# Antibody replacements against a phosphopantetheine-binding protein

The target was a phosphopantetheine-binding protein from Actinomycetes, possibly a single domain of it, and the binder was an antibody Fv.

Target sequence: MALEQDDQLRALWREVLGPDADPAAGFINSGGDSFKAVLLATRVFETTGRDLDYLDVLEADGLDALRALVARTAPRG

Starting antibody: VH: QVQLVQSGGGLVKPGGSLRLSCAASGFTFSSYGMSWIRQAPGKGLEWVSDISNDGSFIEYADFVKGRLTISRDNVKNSMYLHMNSLRVEDTAVYYCARHGLGDEVWGQGTLVTVSA VL: EIVMTQSPGTLSLSPGETATLSCRASQMVRRGYLAWYQQRRGQAPRLLIYGASRRATDTPDRFRGSGSGTDFILTISRLEPEDFAVYYCQYFRLGESTFGQGTKLEIK

This is the structural model for those sequences.
């Protein structure tokens, strides 16, 4: 997993959840909902080619969990 | 006790306007994304619009974009569908729904009839 | 853009039998975005299955969702009288939330 990709994921987390979102807090606890989880999964796919399941995004316990999801999800295409 | 109660439907002429209301009770409304779904008489379900829990994200189906506007008021625990430039093909029962992880709540439906 | 096609259009069965309802997507979709709804006559729709195979709250275990890719199945074992209703599959994504046209499960 490239360091540049890690920076991109942090930016996407804040884009969807807000500039003040705590990366250590879970997605739901940061104000996420189902639609925001779909949005984040879509942005991650556009950026990395990794087509995440929004249910896994919704249940993510923080930015590190999102990074782990991306790392273990094979690229599509 | 979780409940969505709808109002605001009725009969309107083509080109007319209506505002549908969806009032929530029994849960923390501001924590949940909401949707409008419609169903023409004798037809299937058709997605209309989504709004995120804080209103920061909104999407519309292509066929209603520019004519229908979703909004929410988290102080009054209500969601609205503002309908303008109505067409006969907009005749349907309109449902509001709260999304959750495996736990959805639907309103009772509101009939909108667009007829000359 | 994504079309969900359900088959059959109508399925006539008796209580106690097993129903198999099909939903086909026009292109590959992720299982997490696939849901099934039940609509009894005169009622609002009710979520039955989400994530292709996860039962929603209060969904009896005789309802099973399966499938992946483009082909998804709802299986209803030991049909009860209240199961005779219309069933919709749904794929939801940004700006592309789409229901199938429905399968009517009617009593023979």
């Amino acid at each position: 997993m490239a360091l540049e990709q890690d920076d991109q994921l942090r930016a996407l987390w804040r884009e969807v959840l807000g500039p003040d979102a705590d990366p250590a807090a879970g997605f739901i606890n940061s104000g996420g909902d189902s639609f925001k989880a779909v949005l984040l999964a879509t942005r991650v796919f556009e950026t990395t080619g990794r087509d995440l399941d929004y249910l896994d995004v919704l249940e993510a316990d923080g930015l590190d969990a999102l990074r782990a999801l991306v790392a273990r999800t094979a690229p599509r295409g | 006790q979780v409940q969505l109660v709808q109002s605001g439907g009725g009969l309107v002429k083509p080109g007319g306007s209506l505002r549908l209301s969806c009032a929530a009770s029994g849960f923390t409304f501001s924590s949940y994304g909401m949707s409008w779904i419609r169903q023409a008489p004798g037809k299937g379900l058709e997605w209309v619009s989504d709004i995120s829990n804080d209103g920061s994200f909104i999407e519309y189906a292509d066929f209603v974009k520019g004519r229908l506007t979703i909004s929410r008021d988290n102080v009054k625990n209500s969601m609205y569908l503002h309908m303008n430039s109505l067409r006969v093909e907009d005749t349907a029962v309109y449902y509001c729904a709260r999304h959750g992880l495996g736990d959805e709540v639907w309103g009772q439906g509101t009939l909108v009839t667009v007829s000359a | 853009e994504i079309v969900m096609t359900q088959s059959p259009g109508t399925l006539s069965l008796s209580p106690g039998e097993t129903a198999t309802l099909s939903c086909r997507a026009s292109q590959m979709v992720r299982r997490g975005y696939l849901a099934w709804y039940q609509q009894r006559r005169g009622q609002a729709p009710r979520l039955l299955i989400y994530g292709a195979s996860r039962r929603a709250t209060d969904t009896p275990d005789r309802f099973r969702g399966s499938g992946s890719g483009t082909d998804f199945i709802l299986t209803i074992s030991r049909l009860e009288p209240e199961d005779f209703a219309v069933y919709y599959c749904q794929y939801f994504r940004l700006g592309e939330s789409t229901f199938g046209q429905g399968t009517k499960l009617e009593i023979k």

The target's site combined hydrophobic helical residues (Phe35, Val38, Leu39, Tyr54, Leu55) with charged ones: helical Lys36, and Asp33 and Asp51 in loops. Numbering is sequential along each chain, rather than following an antibody scheme.

All structures and binding outcomes here were predicted computationally, not measured. The starting antibody served as the first lead.

## Light L94V + E96L

Predicted binding improved after light L94V + E96L, making this variant the current lead. In CDR-L3, Val94 retained leucine's packing against target Val38, Leu39 and Thr42, while position 96 made no steady contact either way. Light Tyr33 gained packing on target Asp53, but neither replacement could be credited alone.

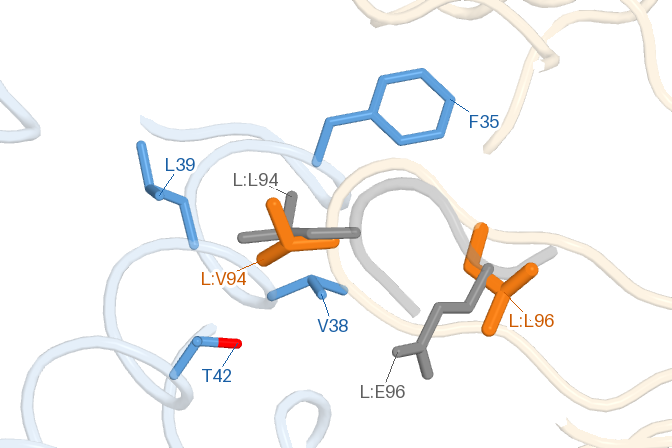
Light L94V + E96L near target Phe35, Val38, Leu39 and Thr42, with old side chains gray, new ones orange and target residues blue. Throughout, dashed lines are the polar contacts of just the one model drawn; the text goes by what most predictions agree on, which may be fewer bonds.

## Heavy N53D + F57Y

With heavy N53D + F57Y applied, modelled binding went down. In CDR-H2, Asn53 had hydrogen-bonded to target Gly31, Asp33 and Lys36. Asp53 made only a salt bridge to Lys36, while heavy Asp54 lost its own. Tyr57 kept phenylalanine's packing on target Leu39 but not Val16 or Lys36. New contacts from heavy Leu101 apparently did not compensate.

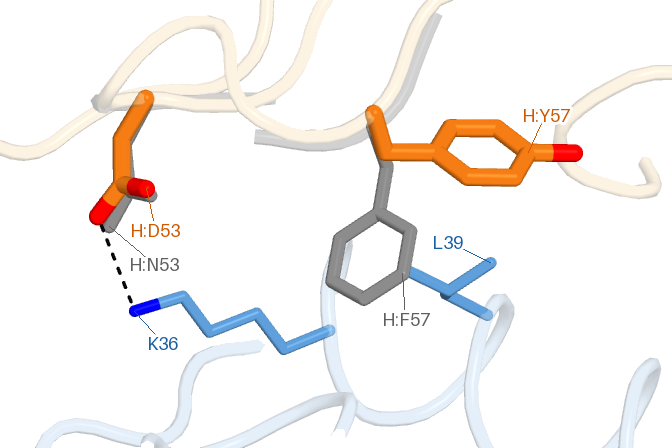
Heavy N53D + F57Y near target Lys36 and Leu39, with the old binder overlaid on the new pose.

## Light Y33W

The computed effect of light Y33W was strongly unfavorable. Tyr33 in CDR-L1 had packed against target Val38, Asp53 and Tyr54 and hydrogen-bonded to the backbone of Leu52 and Tyr54. Tryptophan kept only the Tyr54 packing, suggesting that tyrosine's hydroxyl and fit mattered more than aromatic size.

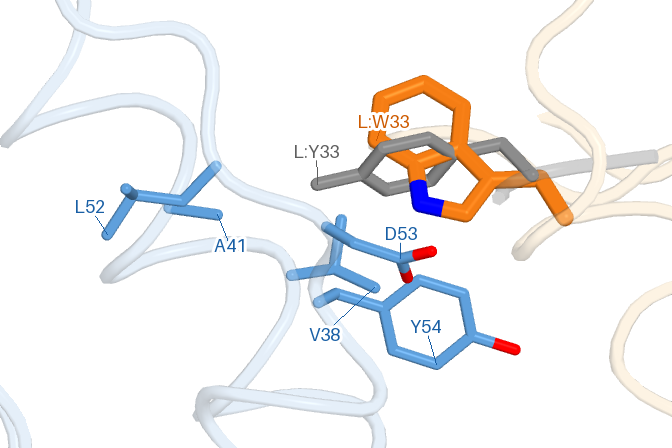
Light Y33W near target Val38, Leu52, Asp53 and Tyr54.

## Heavy S52K + light R93Q

For heavy S52K + light R93Q, predicted binding fell sharply. Heavy Ser52 had rested against target Lys36, and light Arg93 had formed a salt bridge with target Asp51. The variant could not be placed reliably, so repulsion between lysines and loss of the bridge remained only possible explanations.

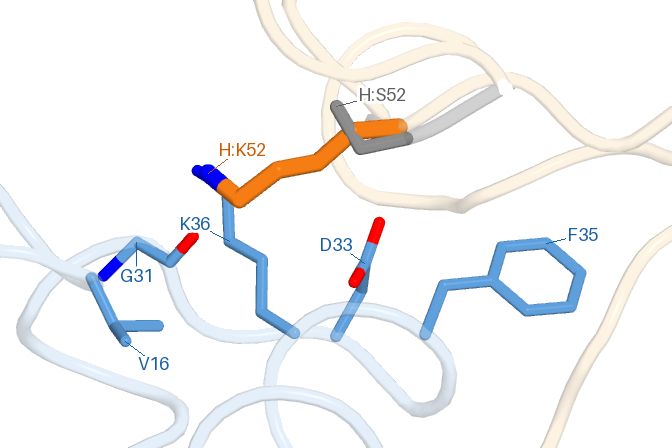
Heavy S52K near target Asp33, Phe35 and Lys36, overlaid on the earlier design's pose.

## Heavy D54A + light R54N

Modelled binding under heavy D54A + light R54N was impaired. Alanine removed the heavy chain's salt bridge to target Lys36. In CDR-L2, the shorter asparagine only grazed target Leu55, against which arginine had packed. Either loss could have contributed.

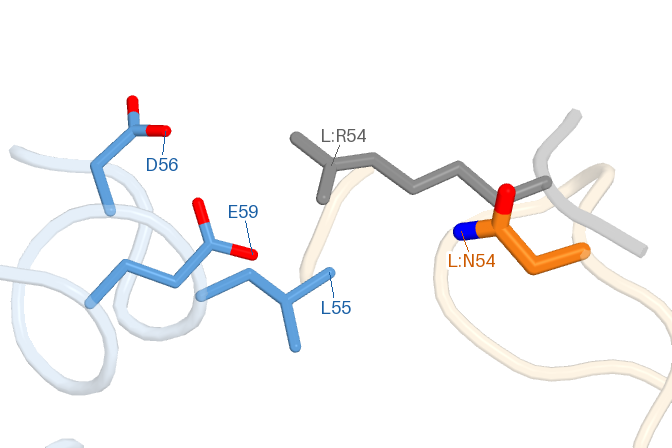
Light R54N near target Leu55, Asp56 and Glu59.

## Heavy E104D + light R30G

Predicted binding improved after heavy E104D + light R30G, and this variant became the current lead. Heavy position 104 in CDR-H3 had no steady contact before or after. Light Gly30 gave up arginine's packing and backbone hydrogen bond with target Asp51. Light Arg93 gained packing on target Thr42, while light Tyr33 lost it on Asp53. These contacts did not readily explain the improvement.

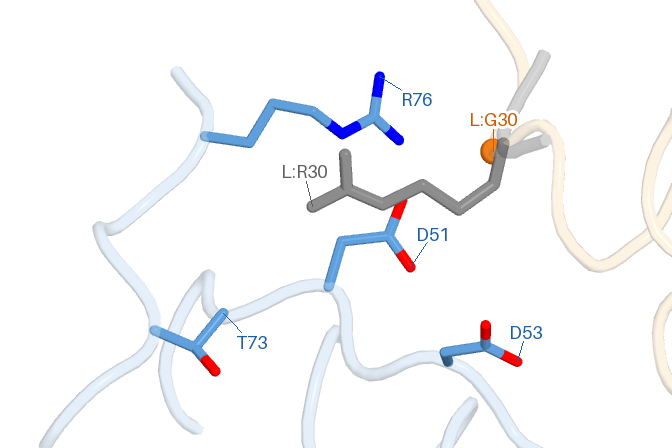
Light R30G near target Asp51, Asp53 and Arg76.

## Heavy S52V

With heavy S52V applied, computed binding stayed about flat, and serine was kept. Valine packed against target Phe35 and Lys36 as serine had, although heavy Phe57 lost its Lys36 contact. A small, neutral side chain seemed sufficient here.

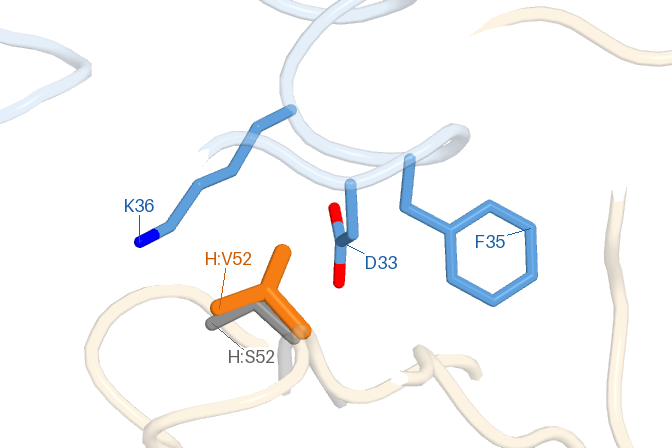
Heavy S52V near target Asp33, Phe35 and Lys36.

## Light R54I + F92V

The predicted effect of light R54I + F92V was unfavorable. Ile54 scarcely reached target Leu55. In CDR-L3, Phe92 had packed against target Val38 and Tyr54, whereas valine merely brushed Val38. Both side chains were hydrophobic but probably too short.

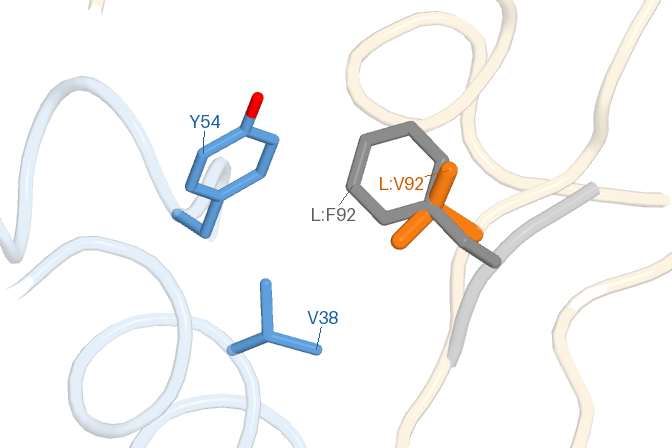
Light F92V near target Val38 and Tyr54.

## Heavy G33P

For heavy G33P, modelled binding went up, and the variant became the current lead. Gly33 in CDR-H1 had made a backbone hydrogen bond to target Asp33. Proline exchanged it for packing against Asp33 and Phe35. Its compact ring may have filled available space and stiffened the loop.

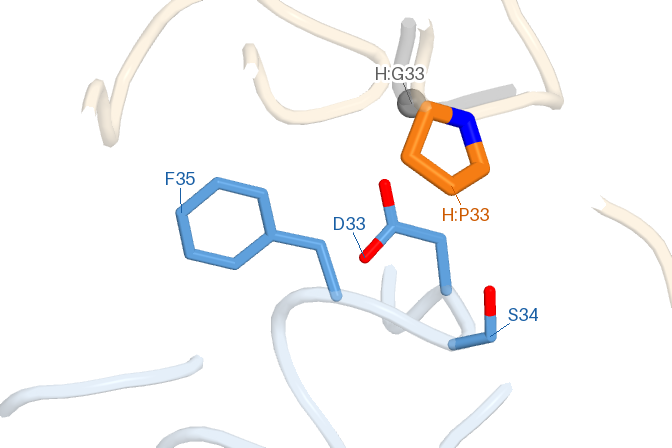
Heavy G33P near target Asp33, Ser34 and Phe35.

## Heavy P33H

Predicted binding under heavy P33H was severely impaired. Histidine kept the packing and added hydrogen bonds with target Asp33 and Ser34, while light Arg54 gained a salt bridge to target Asp53. The contacts therefore did not explain the decline, though extra bulk or lost rigidity might have.

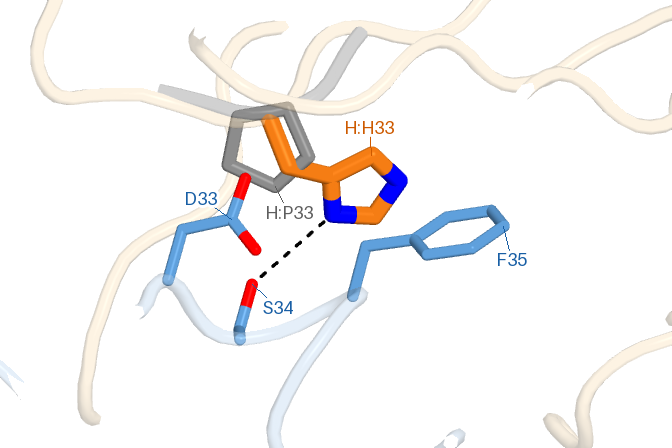
Heavy P33H near target Asp33, Ser34 and Phe35.

## Heavy E59D

Computed binding was essentially unchanged after heavy E59D, so glutamate stayed. Both acids at this CDR-H2 position packed against target Phe35, suggesting that the contact tolerated a shorter side chain.

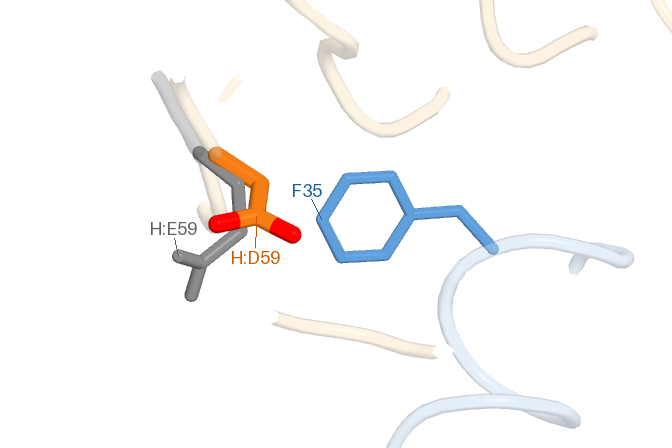
Heavy E59D near target Phe35.

## Heavy S31T + light Y33L

With heavy S31T + light Y33L applied, predicted binding went down. Heavy position 31 only skimmed target Asp33 in either form. Light Leu33 preserved packing on target Val38 and Tyr54 but lacked tyrosine's hydroxyl for bonding to the backbone. Light Arg93 also lost its polar contacts with target Ala41, Thr42 and Asp51. As with tryptophan, packing alone appeared insufficient.

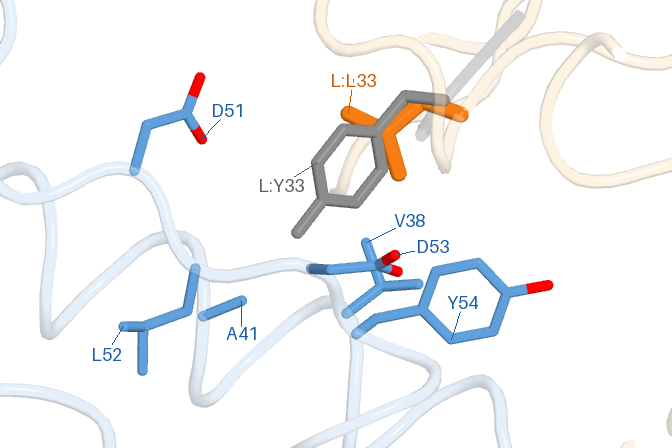
Light Y33L near target Val38, Leu52 and Tyr54.

## Heavy N53W + I58F

The modelled effect of heavy N53W + I58F was strongly unfavorable. Trp53 still bonded to target Gly31 and Asp33 but lost asparagine's hydrogen bond to Lys36. Position 58 remained marginal to target Phe35, whose packing partner heavy Glu59 gave way to light Val94. The added bulk may have distorted CDR-H2.

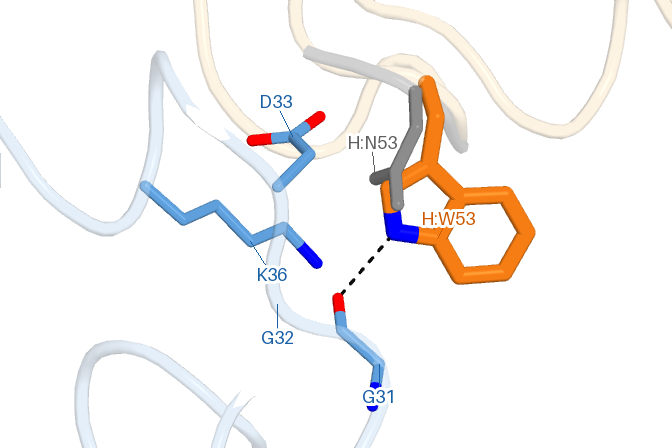
Heavy N53W near target Gly31, Asp33 and Lys36.

## Heavy N53S + light R93G

For heavy N53S + light R93G, predicted binding dropped. Heavy Ser53 hydrogen-bonded to target Asp33 but no longer to Gly31 or Lys36. Light Gly93 lost arginine's salt bridge to target Asp51 and its hydrogen bonds to Thr42 and the Ala41 backbone. Both replacements thinned the polar network, so their effects could not be separated.

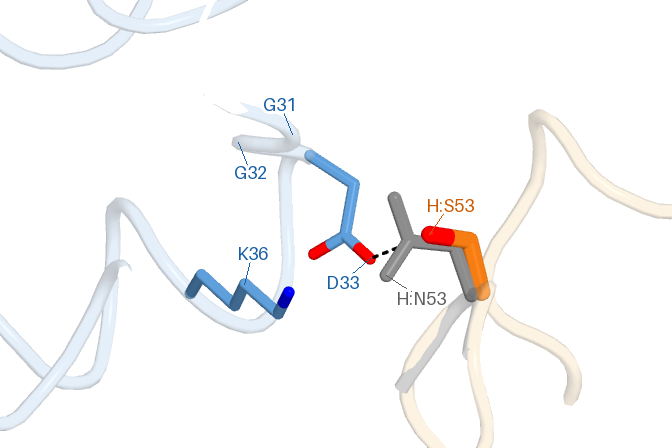
Heavy N53S near target Gly31, Asp33 and Lys36.

## Light Y50T

Computed binding under light Y50T was roughly preserved, and tyrosine was retained. This framework residue had packed against target Leu55, whereas threonine just grazed Tyr54. Light Val94 gained packing on target Phe35, while light Arg93 approached the like-charged target Arg76. The tyrosine contact seemed dispensable.

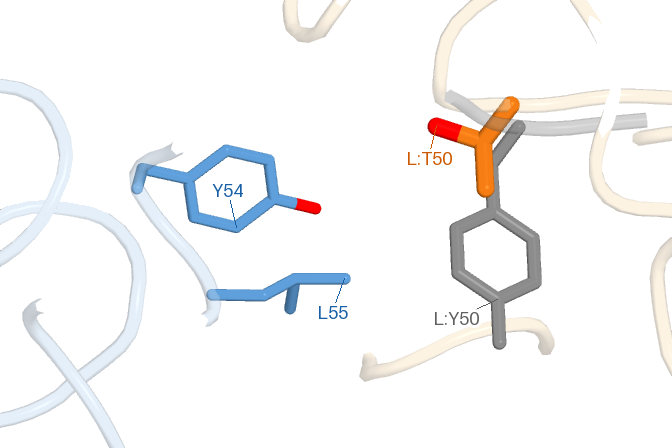
Light Y50T near target Tyr54 and Leu55.

## Heavy N53Y + light V94W

Predicted binding was greatly reduced after heavy N53Y + light V94W. Large rings replaced the hydrogen-bonding asparagine and the valine lying against target Val38 and Leu39. Crowding was plausible at either position, but no dependable pose emerged to show it.

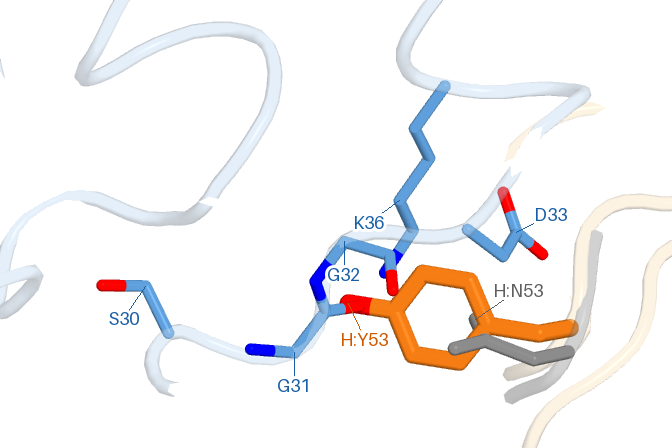
Heavy N53Y near target Gly31, Asp33 and Lys36, overlaid on the earlier design's pose.

## Heavy D50E + light F92Y

With heavy D50E + light F92Y applied, modelled binding declined. Heavy Glu50 in CDR-H2 packed against target Phe35 as aspartate had, and light Val94 joined it. Light Tyr92 kept the contact with target Val38 but lost Tyr54. As with valine here, that loss may have mattered, though neither replacement was tested alone.

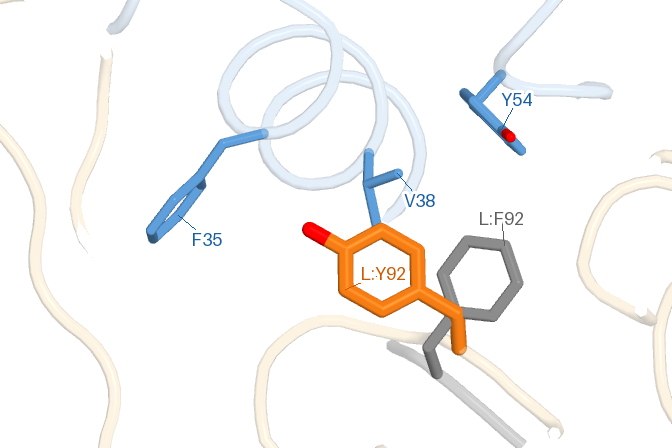
Light F92Y near target Phe35, Val38 and Tyr54.

## The final design

The best design carried heavy G33P + E104D and light R30G + L94V + E96L. Its predicted binding was far better than the starting antibody's, and its interface was modelled with confidence.

Final antibody: VH: QVQLVQSGGGLVKPGGSLRLSCAASGFTFSSYPMSWIRQAPGKGLEWVSDISNDGSFIEYADFVKGRLTISRDNVKNSMYLHMNSLRVEDTAVYYCARHGLGDDVWGQGTLVTVSA VL: EIVMTQSPGTLSLSPGETATLSCRASQMVGRGYLAWYQQRRGQAPRLLIYGASRRATDTPDRFRGSGSGTDFILTISRLEPEDFAVYYCQYFRVGLSTFGQGTKLEIK

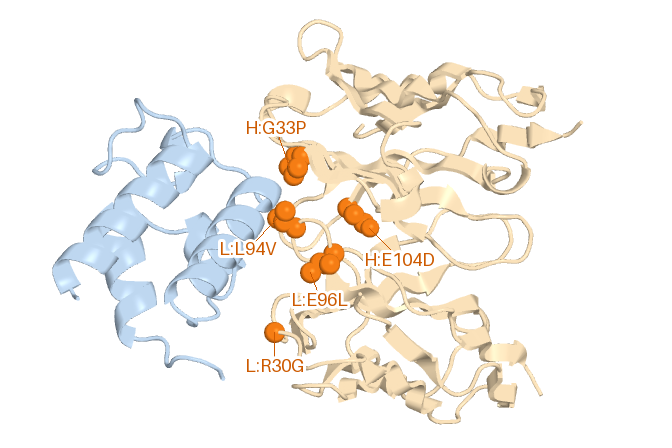
The final complex, with the target pale blue, the binder pale orange and side chains differing from the start as orange spheres.

## What this target wants from a binder

The predictions favored close-fitting hydrophobic contacts. Compact heavy Pro33 and aromatic heavy Phe57 met target Phe35, while light Phe92 and Val94 covered Val38, Leu39 and Tyr54 between them. Light Tyr33 combined packing with hydrogen bonds to the target backbone, and the long light Arg54 reached Leu55.

They also favored keeping the polar partners: heavy Asn53 for target Gly31, Asp33 and Lys36, acidic heavy Asp54 for Lys36, and basic light Arg93 for Asp51. The evidence for these, and for Phe57, Phe92, Val94 and Arg54, came from paired replacements and was less direct.

Modest changes at heavy 52, heavy 59 and light 50 were tolerated. The predictions argued most clearly against histidine at heavy 33 and tryptophan at light 33, and more tentatively against lysine at heavy 52 and large rings at heavy 53 or light 94. Additional contacts alone did not ensure better predicted binding.